Changing a nanobody against a DUF2249 protein

The target is a bacterial DUF2249 domain-containing protein: MSDPVATVVLDVSSLPAPEPFERIIAALSELSPEGCLRVEHRREPFPLYPFLERAGYSWSVQRASQPMDPAIVLLIWKNPTAGSVRP

The starting nanobody, numbered sequentially along its chain, is: QVQLVESGGGLVQPRGSLRLSCAASGFTSSIFKVSWYRQAPGKEREMVSTINIGGGNTNYSDSVKGRFTISRDNAKNTVYLHMNSLKPEDTAVYYCNALLLFTDPWGQGTQVTVSS

Backbone model:
Amino acid sequence: MSDPVATVVLDVSSLPAPEPFERIIAALSELSPEGCLRVEHRREPFPLYPFLERAGYSWSVQRASQPMDPAIVLLIWKNPTAGSVRP
Amino acid sequence: QVQLVESGGGLVQPRGSLRLSCAASGFTSSIFKVSWYRQAPGKEREMVSTINIGGGNTNYSDSVKGRFTISRDNAKNTVYLHMNSLKPEDTAVYYCNALLLFTDPWGQGTQVTVSS
């Protein structure tokens, strides 16, 4: 199973809370329907996930396996519109 | 917090036009998307149109495509719904909705009535 290829990269790993959420939401609002946002973060942004569901996004989380890697990589992309009734 | 106020509704003849406004106040820079919904008597509330505030990507329900246009004026914190070629079946209360990180507030609604 392969995740989508990122089309936009956003590194928020050095930003203090709550700036990571603000940057991610802005980037998603600008993202094309076909795009995939890669977020590099220093910790898992649990409060973001209910928003992603409400906004119709899928995501995957990868944790660092090496010290030089970002602690958290979050990929975010728009849900496919399969047989949906009203949005 | 964000508050939304709709305006511009009224009574209009078939094939007429109206422009609805959704004025936002509060922490408006945190809004991800604004949507128009409508609810006719005895029916479920349904999506009409959406606009992403950042990139301006829009979406429309099939029932309004080609007749309605959503637009935004970020300097005025206002989203518009331009309704053309109105039909009696467009009669409904129209609501705007904003999607934010933790909340998705609704406006109070504005009545649109298209006479038959």
């Amino acid at each position: 199973m392969s995740d989508p290829v990122a089309t936009v990269v956003l590194d928020v790993s050095s930003l203090p809370a709550p700036e990571p959420f603000e940057r991610i939401i802005a980037a998603l609002s600008e993202l094309s329907p076909e795009g995939c946002l890669r977020v590099e973060h220093r910790r898992e942004p649990f409060p973001l996930y209910p928003f992603l569901e409400r906004a119709g996004y899928s995501w995957s989380v990868q944790r660092a396996s090496q010290p030089m890697d970002p602690a958290i990589v979050l990929l975010i992309w728009k849900n496919p519109t399969a047989g949906s009734v009203r949005p | 917090q964000v508050q939304l106020v709709e305006s511009g509704g009224g009574l209009v003849q078939p094939r007429g036009s109206l422009r609805l406004s959704c004025a936002a106040s509060g922490f408006t820079s945190s809004i991800f998307k604004v949507s128009w919904y409508r609810q006719a008597p005895g029916k479920e509330r349904e999506m009409v149109s959406t606009i992403n505030i950042g990139g301006g990507n829009t979406n429309y329900s099939d029932s309004v495509k080609g007749r309605f246009t959503i637009s935004r004026d970020n300097a005025k914190n206002t989203v518009y719904l331009h309704m053309n070629s109105l039909k009696p079946e467009d009669t409904a209360v129209y609501y705007c909705n904003a999607l934010l990180l933790f909340t998705d507030p609704w406006g109070q609604g504005t009545q649109v009535t298209v006479s038959s």

All structures and binding effects here are predictions, and none comes from a measurement.

The first design makes two changes to the binder, F32Y and T103G. F32, in CDR1, rests against the target's I25, L28, S29, F51, A55 and Y57, while T103, in CDR3, only grazes the target's R54. Predicted binding is about the same. The tyrosine gives up I25 but hydrogen bonds to the target's Y57, and the glycine forms a backbone hydrogen bond with R54. Gains and losses may cancel, and the starting design remains the current lead.

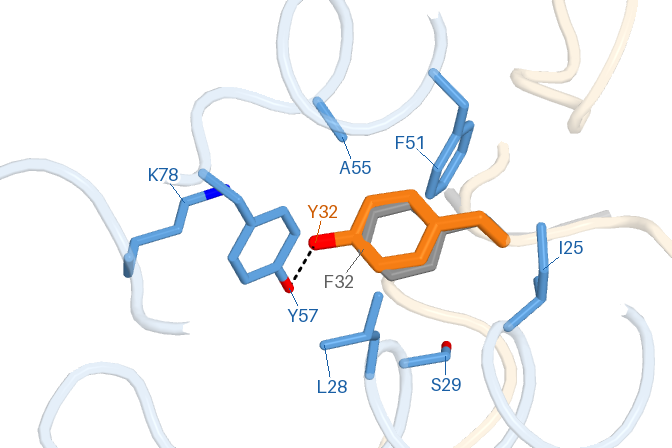
F32Y beside the target's I25, F51 and Y57, with the old side chain gray, the new one orange and target residues blue. These views use one predicted model apiece and draw its polar contacts as dashes; the description keeps to bonds found in a majority of the models.

F32W enlarges the same ring, and comes with G54K in CDR2, where the glycine makes a backbone hydrogen bond with the target's S29. The modelled interaction gets much weaker, and no reliable pose emerges. Tryptophan may be too bulky, or the loop may need glycine's flexibility.

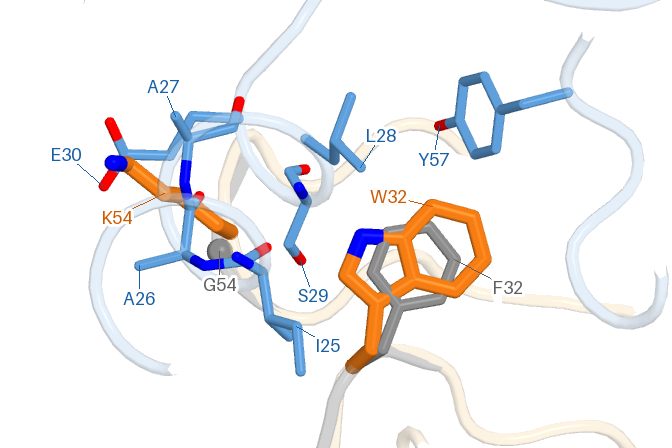
F32W and G54K overlaid on the earlier pose, near the target's I25, S29 and E30.

Next come N52Y and L99D. The binder's N52, in CDR2, brushes the target's L28 and S29, and L99, in CDR3, lies against its F51, R54 and A55. This design is far inferior by the score, with no dependable placement. Even with an arginine nearby, aspartate is probably a poor substitute for leucine against F51 and A55, though the tyrosine could also contribute.

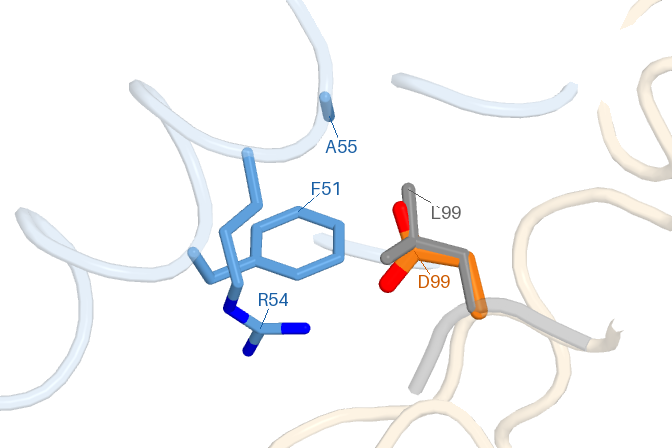
L99D overlaid on the earlier pose, with the target's F51, R54 and A55.

F32Y returns at the hydrophobic patch around the target's F51, now with N52L replacing the asparagine that skims L28 and S29. Predicted binding is stronger, and both changes go into a new current lead. Y32 again hydrogen bonds to the target's Y57, and L52 settles against S29, although the binder's I53 loses its backbone hydrogen bond there. Since F32Y brought no gain with its earlier partner, the leucine's closer fit is a plausible reason, but it is never tested alone.

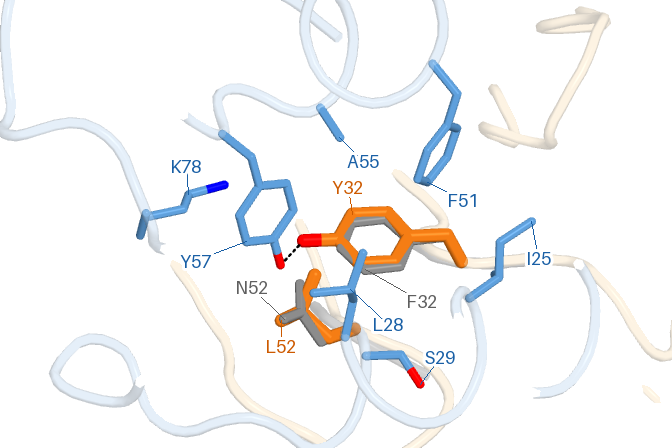
F32Y and N52L with the target's L28, S29, F51 and Y57.

N57I changes a CDR2 residue in faint contact with the target's P33, and L99W replaces the leucine on F51, R54 and A55. The modelled interaction is much weaker, and the binder's position is uncertain. A large indole may not fit where leucine does.

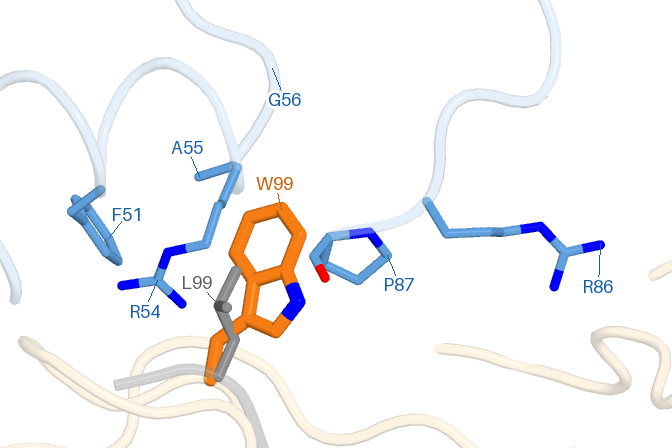
L99W overlaid on the earlier pose, near the target's F51, R54 and A55.

Another design combines S30K and L101G. S30, in CDR1, hardly reaches the target's I25, whereas L101, in CDR3, nestles among F21, I25, L48 and F51 and makes a backbone hydrogen bond with R54. Predicted binding is far weaker. K30 picks up the target's E22, the binder's F102 reaches F21, and G101 keeps the bond to R54. The leucine's hydrophobic contacts vanish, however, which likely outweighs these gains.

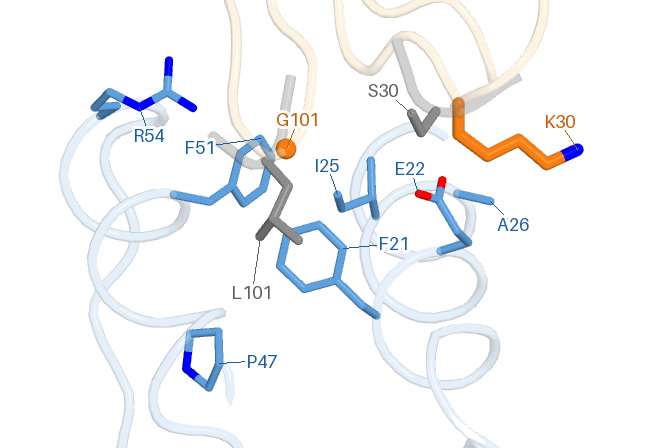
L101G and S30K with the target's F21, E22, I25 and F51.

G54D and L100I alter binder residues that make backbone hydrogen bonds, G54 with the target's S29 and L100, in CDR3, with R54. By the score, the result is far inferior. D54 touches the target's A26, I100 keeps its bond, and the binder's D104 gains a salt bridge with R54. But both G54 and G55 of the binder lose their bonds to S29, and Y32 and L101 slip off the target's L28 and I25, respectively. A side chain at 54 may disturb the close approach of CDR2.

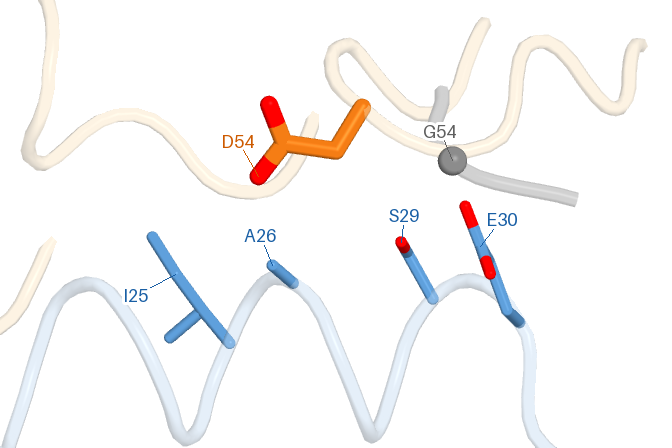
G54D beside the target's A26, S29 and E30.

I53V trims a CDR2 side chain at the edge of the target's S29, while L101F puts a ring in place of the leucine among F21, I25, L48 and F51. The modelled interaction gets weaker. V53 remains peripheral, and F101 keeps those contacts and adds P47. Meanwhile the binder's L99 loses F51 and F102 loses P47, suggesting that the ring displaces its neighbours.

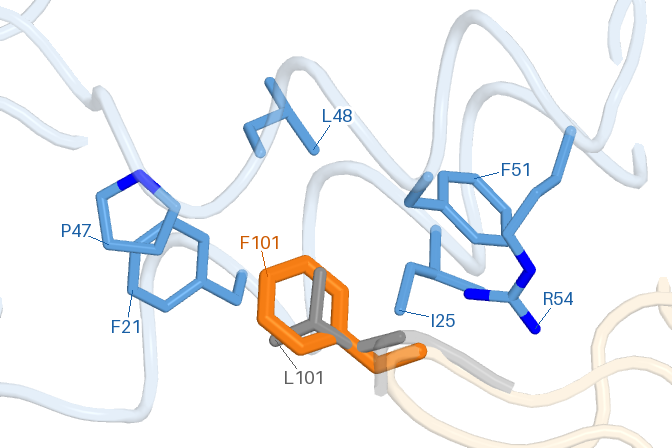
L101F among the target's F21, P47, L48 and F51.

L101T changes that same leucine, together with F102L, whose original ring leans on the target's P47. Predicted binding is much weaker, and the model finds no convincing arrangement. Both side chains shrink and threonine is more polar, so CDR3 probably covers too little of the hydrophobic surface.

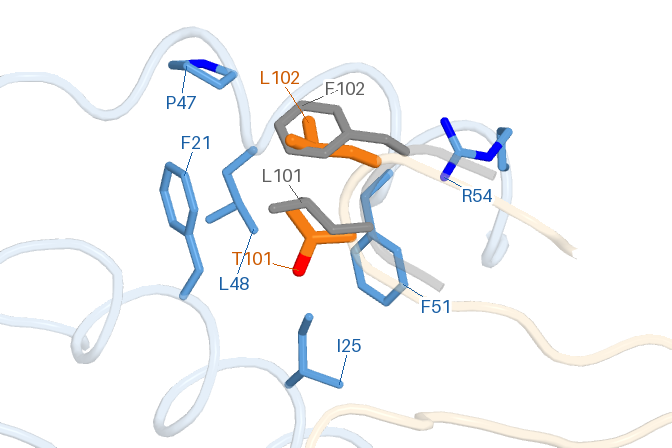
L101T and F102L near the target's F21, P47 and F51.

Y32L replaces the tyrosine that lies on the target's L28, S29, F51 and A55 and bonds to its Y57. It comes with L100I, at the backbone contact with R54. This pair is far inferior by the score and yields no trustworthy pose. L100I has now appeared in two large losses, so branching next to the backbone may suit this loop poorly.

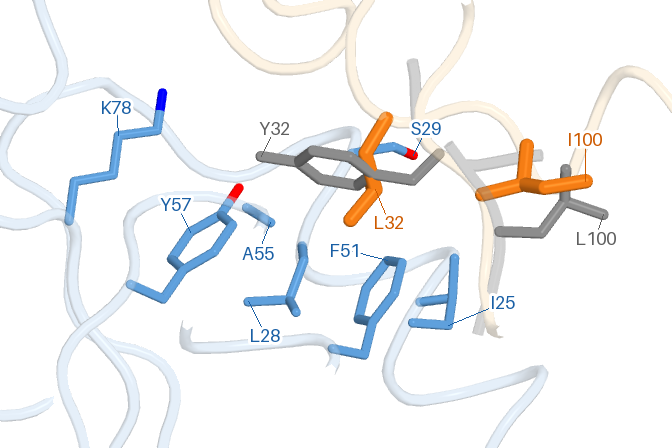
Y32L and L100I, with target residues including L28, F51 and Y57.

The next design takes L52K, at the leucine against the target's S29, and L99Y, at the leucine against F51, R54 and A55. The modelled interaction gets much weaker, with no settled pose. Tyrosine may crowd position 99, though the added charge at 52 could matter too.

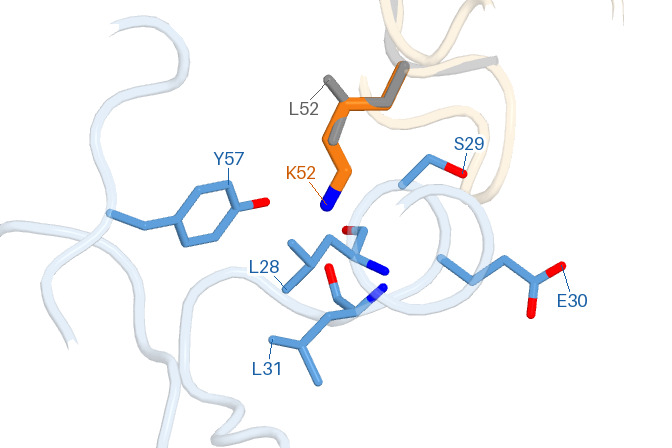
L52K overlaid on the earlier pose, near the target's L28, S29 and L31.

Y32W and L99P change two binder residues that share the target's F51 and A55. Predicted binding is far weaker, again without a credible pose. Tryptophan has now accompanied a large loss twice at 32, and proline restricts the backbone just before the CDR3 residues that bond to R54.

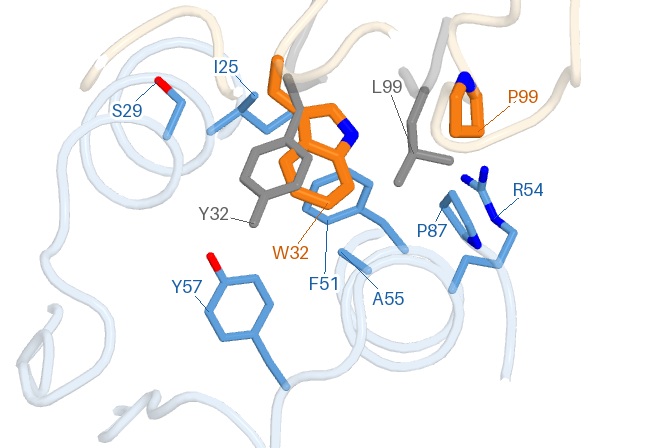
Y32W and L99P overlaid on the earlier pose, around the target's F51, R54 and A55.

Y32F removes the hydroxyl that bonds to the target's Y57, and L52K again replaces the leucine on S29. The design is inferior by the score. F32 regains the target's I25, while K52 stays against S29 and hydrogen bonds to the backbone of L31. These contacts do not clearly explain the loss. Lysine at 52 does allow a pose here, which casts more suspicion on L99Y in the earlier pairing.

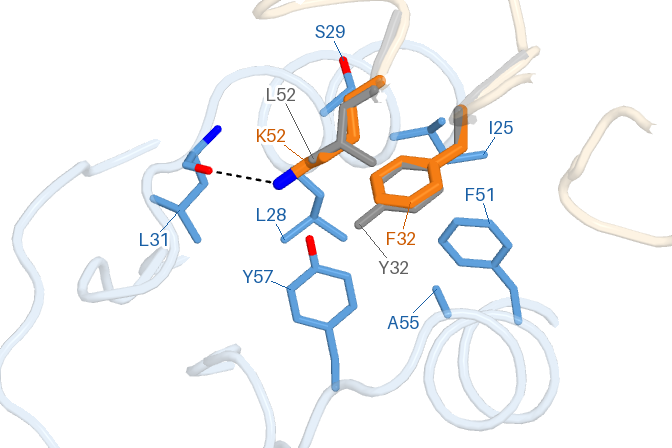
Y32F and L52K with the target's I25, S29, L31 and Y57.

L99N and F102L alter the CDR3 side chains resting on the target's F51, R54 and A55, and on its P47, respectively. The modelled interaction is much weaker, and no pose can be trusted. Polar, bulky and rigid replacements at 99 have all shared this fate, suggesting that both leucine's shape and its hydrophobicity matter.

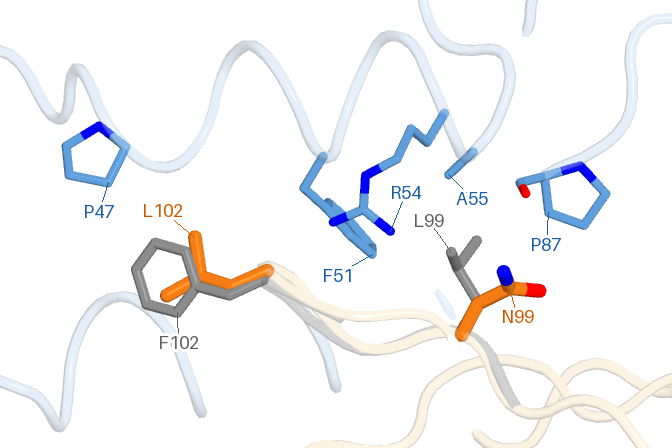
L99N and F102L overlaid on the earlier pose, near the target's P47, F51 and A55.

Y32L again replaces the ring on the target's L28, S29, F51, A55 and Y57, this time alongside N57Y, at the binder asparagine that grazes P33. Predicted binding is stronger, and the current lead takes on both changes. L32 keeps L28, S29 and F51, while the binder's new Y57 lies against the target's P33 and K78. The binder's G54 and G56 gain hydrogen bonds between their backbone and that of S29, and T103 gains a backbone bond with R54. Aromatic rings stack well on proline and along lysine's carbon chain, and the smaller residue at 32 may let CDR2 sit closer. Leucine at 32 is evidently workable, which adds to the doubts about its earlier partner, L100I.

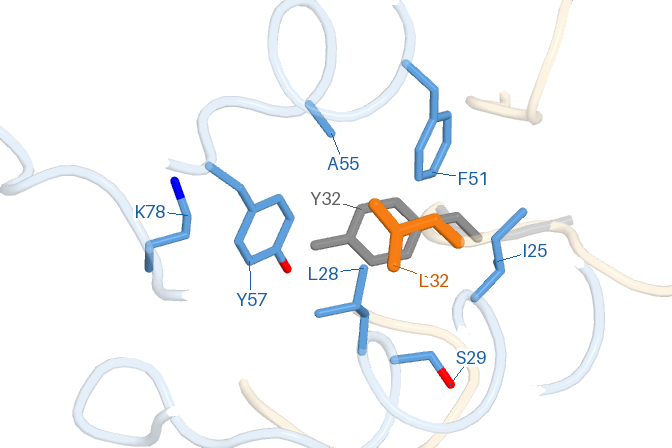
Y32L beside the target's L28, S29 and F51.

L32I reshapes the side chain on the target's L28, S29 and F51, and L100N changes the residue whose backbone bonds to R54. By the score this design is far inferior, and it lacks a reliable pose. Isoleucine's branching may fit poorly at 32, or L100 may support its loop in a way the target contacts do not reveal.

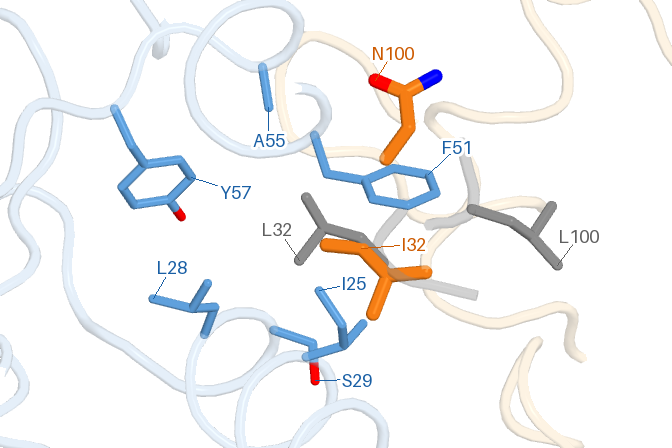
L32I and L100N, with target residues including L28, S29 and F51.

L32V shortens the same leucine, while G56N replaces a CDR2 glycine bonded to the backbone of the target's S29. Predicted binding is much weaker, with the placement unresolved. Valine branches early, like isoleucine, and asparagine may hinder the glycine-rich turn.

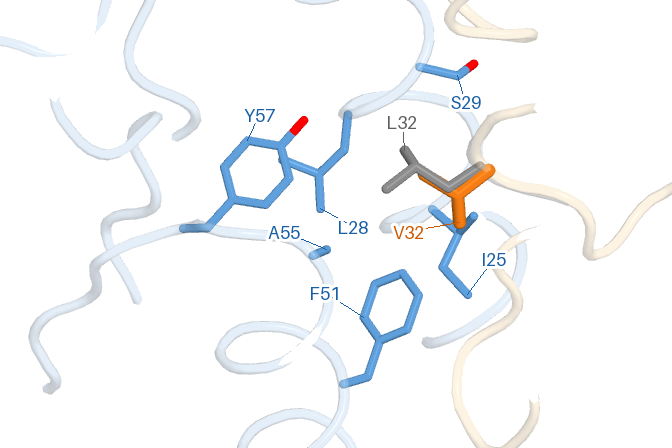
L32V overlaid on the earlier pose, near the target's L28, S29 and F51.

Y57W and L101W enlarge the binder's tyrosine on the target's P33 and K78, and its leucine on F21, L48 and F51. The modelled interaction gets much weaker. Both tryptophans keep those partners and W101 adds P47, but the binder shifts position. As with phenylalanine at 101, extra bulk seems to disturb the overall fit.

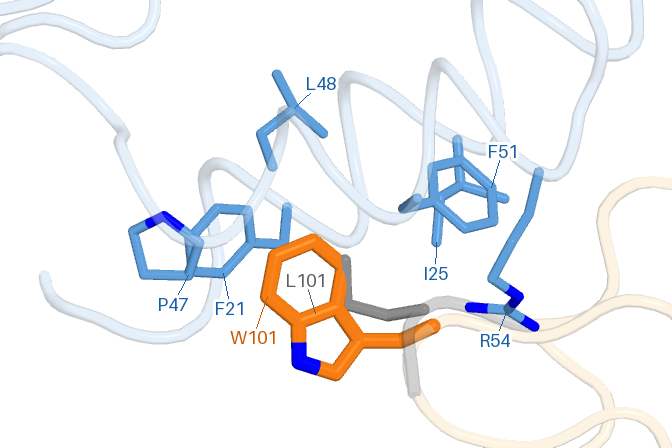
L101W among the target's F21, P47, L48 and F51.

The best design overall carries F32L, N52L and N57Y. It has stronger predicted binding than the start and a confidently modelled interface: QVQLVESGGGLVQPRGSLRLSCAASGFTSSILKVSWYRQAPGKEREMVSTILIGGGYTNYSDSVKGRFTISRDNAKNTVYLHMNSLKPEDTAVYYCNALLLFTDPWGQGTQVTVSS

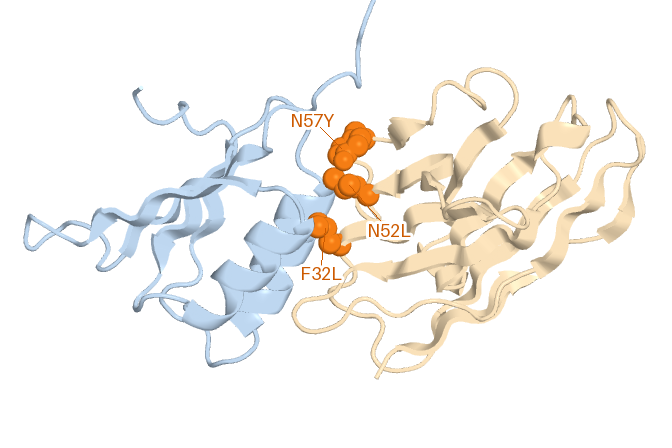
The final complex, with the target pale blue, the binder pale orange and the side chains that differ from the start as orange spheres.

The predictions favor a binder that covers this target's hydrophobic patch with medium-sized, nonpolar side chains. Leucines at binder positions 32, 99 and 101 surround the target's F51 and also reach L28, A55, F21 and L48, while the binder's F102 covers P47. Position 32 also accommodates phenylalanine or tyrosine. In CDR2, the preferred combination is leucine at 52 against the target's S29, glycines at 54 to 56 bonding to its backbone, and tyrosine at 57 on P33 and K78. The binder's L100, L101 and T103 hold the target's R54 through backbone hydrogen bonds.

Because the changes come in pairs, individual blame remains an inference. Still, the predictions argue against replacing the leucines at 99 to 101, shrinking F102, putting tryptophan, isoleucine or valine at 32, or adding side chains to the CDR2 glycines. They favor a close fit across all three loops over extra contacts from one larger residue.